Side-chain swaps in an antibody Fv modelled against a glutathione-dependent formaldehyde-activating enzyme

The target is a glutathione-dependent formaldehyde-activating enzyme from Gammaproteobacteria, or possibly one domain of it. Nothing here is measured: every structure and every effect on binding is a prediction.

Target sequence: MNESISGQCHCGSIQWTATLPHKRALNCHCNMCRSLSGADYSSWIVIPSEQFSIMFGHEYVTEYQATESFSKSFCKKCGSTVNCINDDKFPNHIYITKGNVSTHFNIPAEIQVFTKFKADWVEVDKNIPIFN

Starting Fv: VH: QVQLQQPGAELVKPGASVKLSCKASGYTSDYAFMHWVKQRPGRGLEWIGRIIPHSEDTAYNEKFKSKATLQVDKPSSTAYMQLSSLTSEDSAVYYCARFMLIDGLLNAYWGQGTTLTVSS VL: QAVVTQESALTTSPGETVTLTCRSSTGAVTKKYNANWVQEKPDHLFTGLIGGTKDRIPGVPARFSGSLIGDKAALTITGGQTEDEAIYFCALLSADNMVFGGGTKLTVL

Modelled complex:
């Protein structure tokens, strides 16, 4: 089944598509993910790079190299995250923030990672496998 | 099936302003682009500008920056283009066109156009 | 300022394959830029054919296809019909711009 999902930055200038299936869906509580997003944790869909396409707004995509292996791309106009790359874990893959998906979809987290670094006020779902 | 509804004709006097409407119906998205296009006989198609309803972000063809103002009313799914200081050069057919991603594919839907006649 | 160039006129016959092209003065048309194709029939009847370079809009006959050929966008009509006689406009889209070609008048004899 070759379904597609689509998403965009807040201002709409960057719009993208991704074809399924995804490689992994995960929640990450590591300090880097919390710092880069400013959120309690990051919820990712990991997609092979060849399945991801930016349809509009290439000129607004700006990259921040957070570590040697991890980079964040975001909209320079509105700040929204577009995607991330993590070559240590999934080379040739794109990380998509689930919150930016505008297409109806149901891809729940399959794992949660680095829960020992979770925010003090967060309660994790016991039904999602933990990998610390 | 997105449909774009435009009034068929408008008759206005030189020096006045007019506000042309484009009502979207069917499945659509606040992130879909709403473009406006001018057509005069022998002049082809000219892009005026576009608006993204969610953020109300606009972009204009430089030629039309002082002529056109794009707006949206999100509750009614209606886009507006105001044209100011009308002259005979503004007599044309004006189209709205909606561009949106559906199932990962870029779709384009056109209104049938509003014929604007600027005459004394 | 980009200029988008199309053939001014082409002639074909029913059943024949014809290809219309669309090129930009500012560089190669690639998958990062959306080439849109629209058909104009008499009385200002505009019908979208190709929404993004290769993406046929639902309901458009299968004989219409979009592609890249070298550095140009292309619209191919495979097995043209008499009702395909029309003016075909190409537009190159980005987030903040749309540039139309001059249109190709297709005659089907």
């Amino acid at each position: 089944m070759n379904e597609s999902i689509s998403g965009q930055c807040h201002c709409g200038s960057i719009q993208w598509t991704a074809t399924l299936p995804h490689k992994r869906a995960l929640n990450c509580h590591c300090n880097m993910c919390r710092s880069l997003s400013g959120a309690d944790y990051s919820s990712w869909i990991v997609i092979p790079s060849e399945q991801f396409s930016i349809m509009f707004g290439h000129e607004y995509v700006t990259e921040y190299q957070a570590t040697e292996s991890f980079s964040k791309s975001f909209c320079k106009k509105c700040g929204s995250t577009v995607n991330c790359i993590n070559d240590d874990k999934f080379p040739n893959h794109i990380y998509i923030t689930k919150g930016n998906v505008s297409t109806h979809f149901n891809i729940p987290a399959e794992i949660q990672v680095f829960t020992k670094f979770k925010a003090d006020w967060v309660e994790v779902d016991k039904n999602i496998p933990i990998f610390n | 099936q997105v449909q774009l509804q435009q009034p068929g004709a408008e008759l206005v006097k030189p020096g006045a302003s007019v506000k042309l409407s484009c009502k979207a119906s069917g499945y659509t998205s606040d992130y879909a682009f709403m473009h406006w296009v001018k057509q005069r006989p022998g002049r082809g198609l000219e892009w005026i500008g576009r608006i993204i309803p969610h953020s109300e972000d606009t972009a204009y063809n430089e030629k039309f920056k002082s002529k056109a103002t794009l707006q949206v009313d999100k509750p009614s799914s209606t886009a507006y283009m105001q044209l100011s200081s009308l002259t005979s050069e503004d007599s044309a057919v004006y189209y709205c066109a909606r561009f949106m991603l559906i199932d990962g594919l870029l779709n384009a839907y056109w209104g049938q156009g509003t014929t604007l006649t600027v005459s004394s | 300022q980009a200029v988008v160039t199309q053939e001014s006129a082409l002639t074909t016959s029913p059943g024949e394959t014809v290809t219309l092209t669309c090129r930009s003065s500012t560089g190669a048309v690639t998958k990062k830029y959306n080439a849109n194709w629209v058909q104009e029939k008499p009385d200002h009847l505009f019908t979208g054919l190709i929404g993004g370079t290769k993406d046929r809009i639902p309901g458009v006959p299968a004989r219409f296809s979009g592609s890249l050929i070298g550095d140009k966008a292309a619209l191919t009509i495979t097995g043209g019909q008499t009702e395909d006689e029309a003016i075909y406009f190409c537009a190159l889209l980005s987030a903040d711009n749309m540039v139309f070609g001059g249109g190709t008048k297709l005659t089907v004899l």

The site combines strand residues (S4, S6, Q8, Q15, T17, M55, F56), a loop from C9 to S13, a helical stretch from H58 to Y60, and further loop residues G57, K77 and S102. Numbering is sequential along each chain, and binder residues are marked VH or VL.

At the start, CDR-H1 and CDR-H2 cover the target's C9–S13 loop and reach its Q15 and K77. CDR-H3 lies against target T17, M55 and F56, while CDR-L1 and CDR-L3 meet target S13 and the stretch from M55 to Y60. Each mutant is built on the best design so far and compared with it.

1. VH H54→S + VH D57→Q + VH G104→Y + VL D55→Y. Predicted binding is far weaker. The mutant has no reliable placement on the target, so only the old contacts can be read. VH H54 rests on target H10, and VH D57 forms a salt bridge with target K77 that neutral glutamine cannot keep. VH G104 grazes target S4, S6 and T17, where a tyrosine may not fit. VL D55 has no lasting contact.

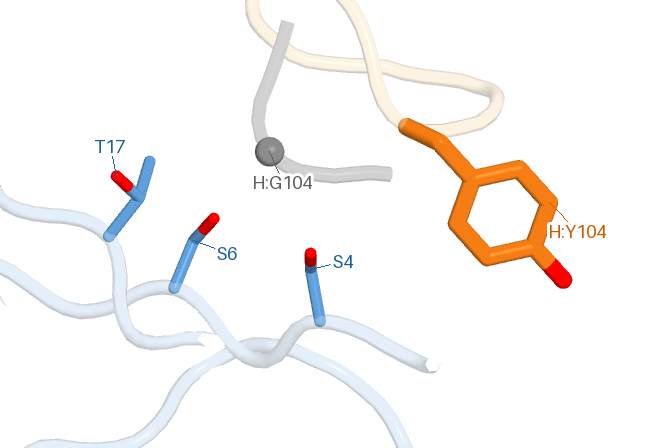
VH G104→Y near target S4, S6 and T17, with the mutant overlaid on the earlier pose; the old side chain is gray, the new one orange and target residues blue. The close-ups each come from a single predicted structure, whose polar contacts are dashed; the description keeps to bonds found in a majority of the models.

2. VH F33→Y + VH G104→N. This pair is predicted to weaken binding greatly, and its docking is uncertain. VH F33 normally lies against target Q15 and F56, where an added hydroxyl could be buried without a partner. Asparagine at VH 104 adds a side chain close to the target's strands. Either swap could be responsible.

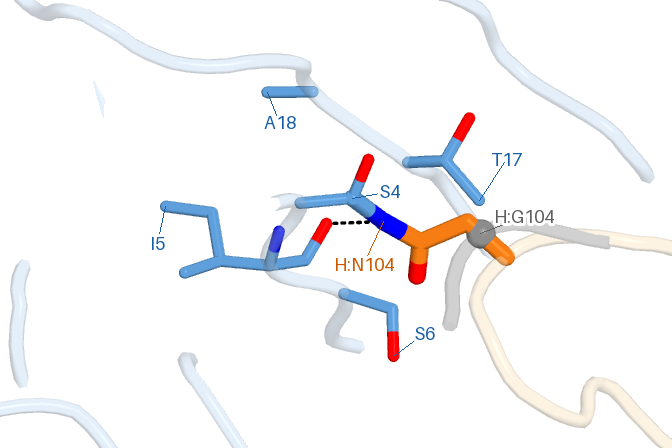
VH G104→N with target S4, I5, S6, T17 and A18.

3. VH Y31→Q + VH I52→S + VH S55→I + VH G104→S. The mutant scores far below the starting design. No dependable pose emerges. The swaps remove the VH Y31 ring from target Q8 and G12, shrink VH I52 where it covers target G12, and replace the VH S55 hydroxyl that hydrogen-bonds to the backbone of target C11. With VH G104 changed too, the causes cannot be separated.

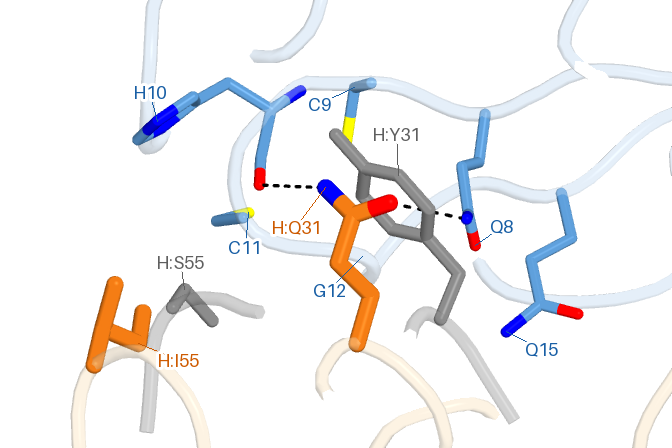
VH Y31→Q and VH S55→I with target Q8, C9, H10, C11, G12 and Q15.

4. VH S55→A + VH L105→G. Predicted affinity rises, and both swaps are carried forward. VH A55 gives up serine's hydrogen bond and packing with target C11 and sits against target H10, while VH D57 now contacts C11. That hydrogen bond therefore appears dispensable, and a small nonpolar group may suit this loop. VH 105 has no steady contact as either residue, so any contribution from it is probably indirect.

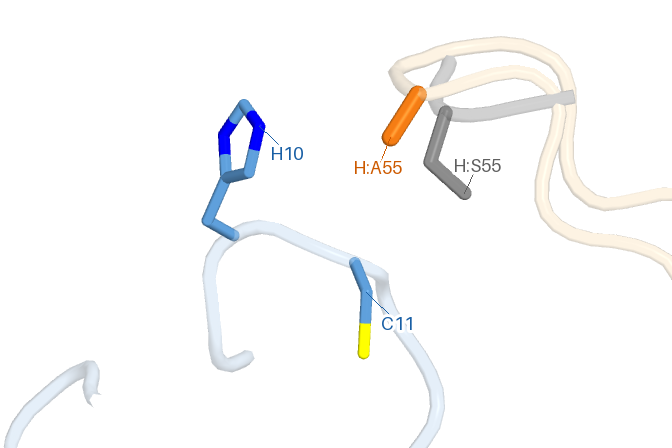
VH S55→A with target H10 and C11.

5. VH F33→N + VH D103→L + VL S94→N + VL D96→I. Predicted affinity falls sharply, and the Fv cannot be placed with confidence. Asparagine lacks the ring that VH F33 sets against target Q15 and F56. Isoleucine at VL 96 removes a negative charge near target E59, but also the polar side chain of a residue hydrogen-bonded to target Y60. VH D103 only brushes target S4, as VL S94 does target F56 and E59.

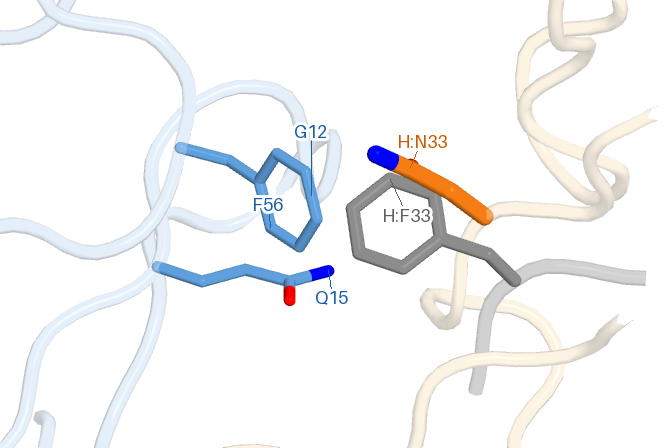
VH F33→N with target G12, Q15 and F56.

6. VH G104→V + VL S94→N. Predicted binding is much weaker, with no trustworthy pose. Both original residues touch the target only lightly, but a light contact need not mean spare room. Branched valine could crowd target S4, S6 and T17 or distort CDR-H3, although the VL swap cannot be excluded as the cause.

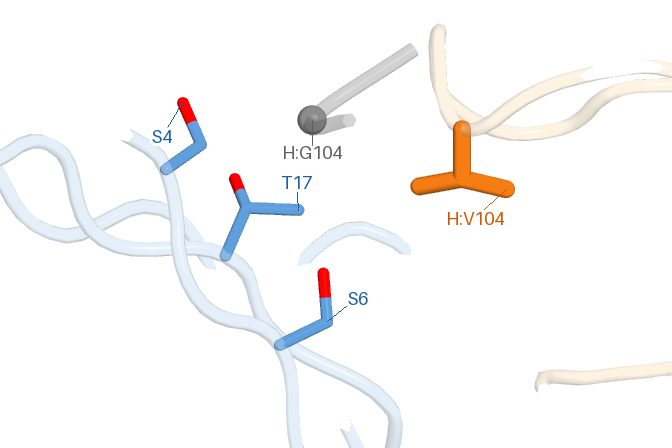
VH G104→V near target S4, S6 and T17, with the mutant overlaid on the earlier pose.

7. VH D103→I + VH G104→S. This mutant scores far below the best design so far. VH I103 skims target S4 as the aspartate did, VH S104 loses glycine's slight contacts, and VH F33 leaves target Q15. These small changes do not explain so large a drop. Since even serine accompanies a loss, VH 104 may need a backbone shape that glycine adopts most easily.

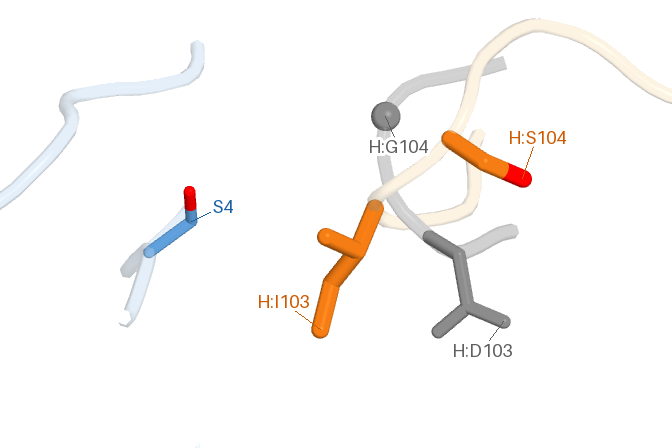
VH G104→S and VH D103→I beside target S4, with the old binder overlaid on the new pose.

8. VH Y31→W + VH L101→I + VL I57→T + VL D96→S. Predicted binding is stronger, and all four swaps are kept. The larger ring of VH W31 adds target H10 to its packing on Q8 and G12, and its backbone hydrogen bond to target Q15 persists. VL S96 removes the like charge beside target E59 and hydrogen-bonds to that residue, packing against target Y60 without the former hydrogen bond there. VH D57 gains a hydrogen bond to target S13 and packing on K77, and VH T58 gains a backbone hydrogen bond to K77. In contrast, VH I101 keeps target M55 but loses Q15 and T17, and VL 57 stays out of contact. The larger ring and the relieved repulsion are plausible causes, though neither is isolated.

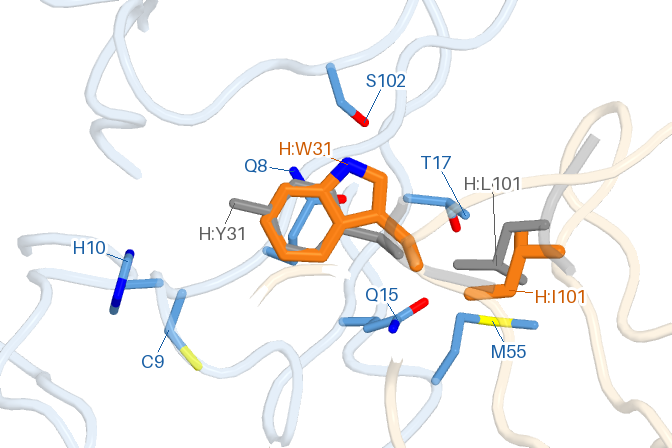
VH Y31→W and VH L101→I with target Q8, C9, H10, Q15, T17, M55 and S102.

9. VL K54→S + VL D55→N. Predicted affinity is essentially unchanged, and the swaps are not retained. VL 54 has no steady contact before or after, and VL 55 loses only a glancing one with target M55. This part of CDR-L2 seems to contribute little.

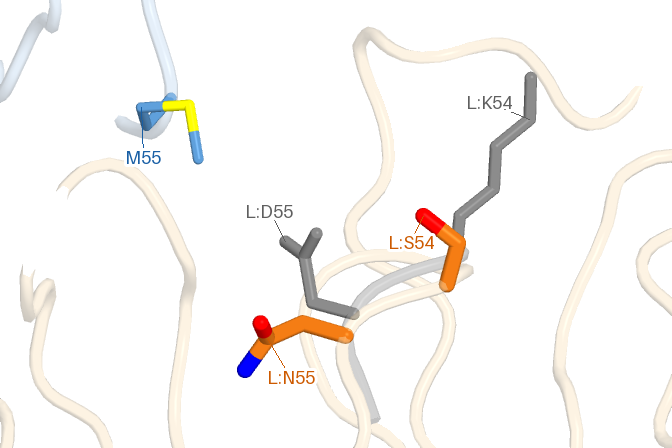
VL D55→N and VL K54→S near target M55.

10. VH R50→Q + VH G104→S + VL N34→T + VL A95→V. The combination is predicted to weaken binding severely and yields no reliable complex. Glutamine removes the positive charge of VH R50 near target K77, but that arginine also hydrogen-bonds to target S13. Threonine may be too short to keep the hydrogen bond from VL N34 to the backbone of target M55. VL A95 nestles among target S13, F56 and Y60, perhaps too tightly for valine. The VH G104 swap further clouds attribution.

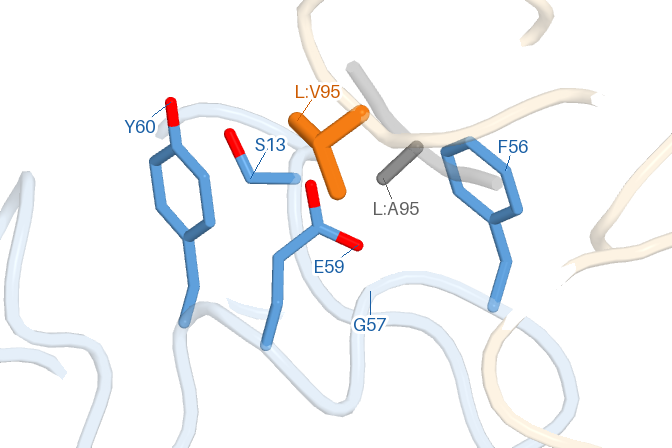
VL A95→V with target S13, F56, G57, E59 and Y60.

11. VH F99→T + VH M100→Q. The mutant scores about level with the best design so far, which stands. Neither position has a steady target contact in either form. VH F33 again leaves target Q15, which suggests that losing this contact costs little.

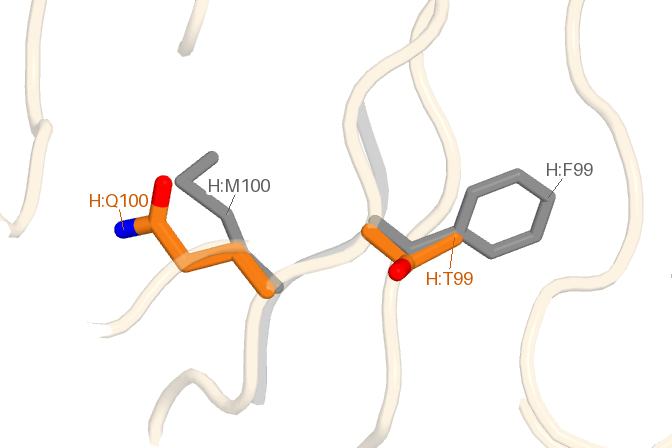
VH F99→T and VH M100→Q, with no target residue near enough to be drawn.

12. VH R50→G + VH I101→L + VL D55→P + VL L93→W. Predicted affinity is far lower, and no pose is dependable. Leucine occupied VH 101 in earlier designs, so its return beside target M55 is an unlikely sole cause. Glycine removes the arginine that bonds to target S13, tryptophan may overfill the space where VL L93 meets target F56, and proline could strain CDR-L2.

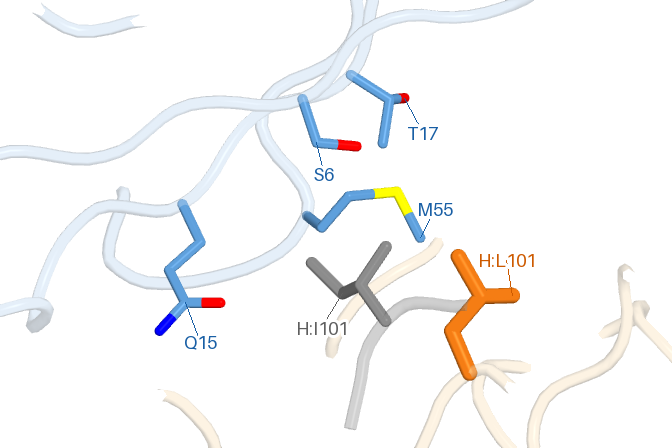
VH I101→L near target S6, Q15, T17 and M55, with the mutant overlaid on the earlier pose.

13. VH L106→V + VL S94→T. These swaps are predicted to strengthen binding and are carried forward. VH V106 lies against target M55 as well as F56, and VH I101 now reaches F56 too. VL T94 preserves serine's hydrogen bond to target E59. The shorter valine may let CDR-H3 settle more closely on the hydrophobic patch, though threonine may share the credit.

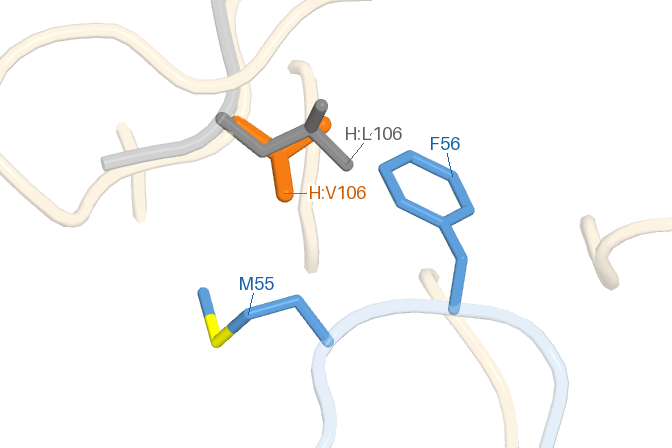
VH L106→V with target M55 and F56.

14. VH I101→Y + VL L93→V. Predicted affinity falls, and the pair is dropped. VH I101 by now spans target Q15, T17, M55 and F56. Tyrosine adds a hydrogen bond to T17 and stays on M55, but loses Q15 and F56. The shorter VL V93 no longer reaches target F56, VH V106 leaves target M55, and VH F33 leaves target Q15. The new hydrogen bond apparently does not repay the lost hydrophobic packing.

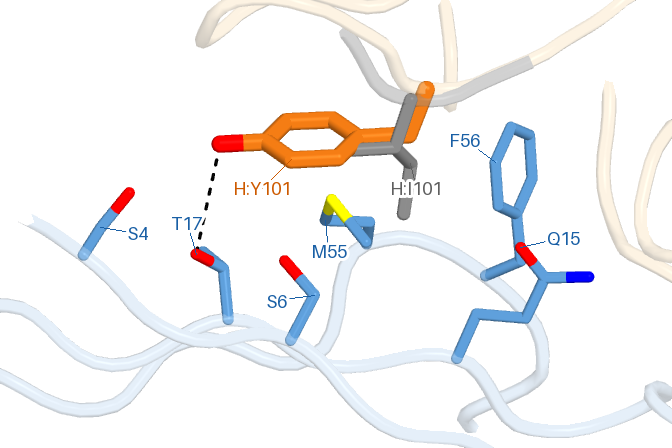
VH I101→Y with target S4, S6, Q15, T17, M55 and F56.

15. VH A55→L + VL T94→R. Predicted binding is much weaker. VH L55 contacts target H10 and C11, but VH D57 loses C11. Although opposite in charge to target E59, VL R94 makes no steady contact and forfeits threonine's hydrogen bond. Neighbouring VL A95 also comes away from target S13 and F56. Either larger side chain may be displacing its loop.

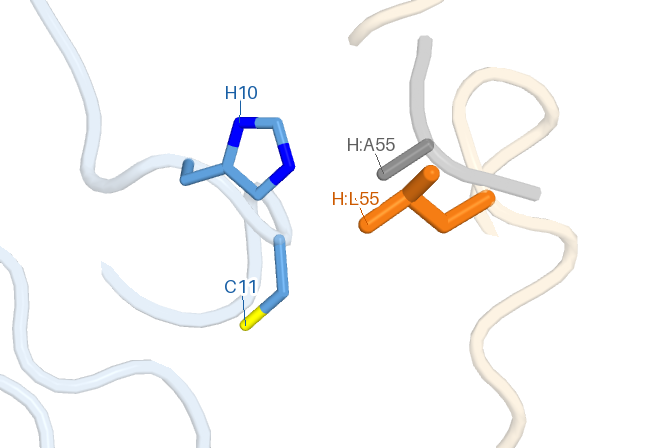
VH A55→L with target H10 and C11.

The best design overall is mutant 13, with a confidently modelled interface and far stronger predicted binding than the start. It carries VH Y31→W + VH S55→A + VH L101→I + VH L105→G + VH L106→V + VL I57→T + VL S94→T + VL D96→S.

Final Fv: VH: QVQLQQPGAELVKPGASVKLSCKASGYTSDWAFMHWVKQRPGRGLEWIGRIIPHAEDTAYNEKFKSKATLQVDKPSSTAYMQLSSLTSEDSAVYYCARFMIIDGGVNAYWGQGTTLTVSS VL: QAVVTQESALTTSPGETVTLTCRSSTGAVTKKYNANWVQEKPDHLFTGLIGGTKDRTPGVPARFSGSLIGDKAALTITGGQTEDEAIYFCALLTASNMVFGGGTKLTVL

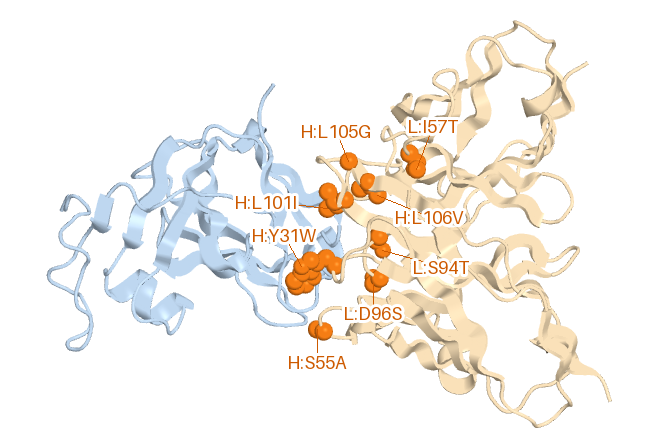
The whole final complex, with the target pale blue, the binder pale orange and side chains that differ from the start as orange spheres.

The predictions favor close nonpolar packing around target M55 and F56, supplied by VH F33, I101 and V106 and by VL L93 and A95. Over the target's C9–S13 loop they favor a large aromatic at VH 31 and a small residue at VH 55, with VH I52 and H54 alongside. Target E59 appears best served by small, neutral hydroxyl residues at VL 94 and 96. The best design also keeps polar links from VH D57 to target K77, VH R50 to target S13, and VL N34 to the backbone of target M55.

The predictions argue against replacing VH G104, since every mutant that does so scores far lower. They also discourage bulk at VH 55, a negative charge beside target E59, arginine at VL 94, and trading packing on target F56 for a hydrogen bond. Because no swap is tested alone, these preferences remain inferences from combinations.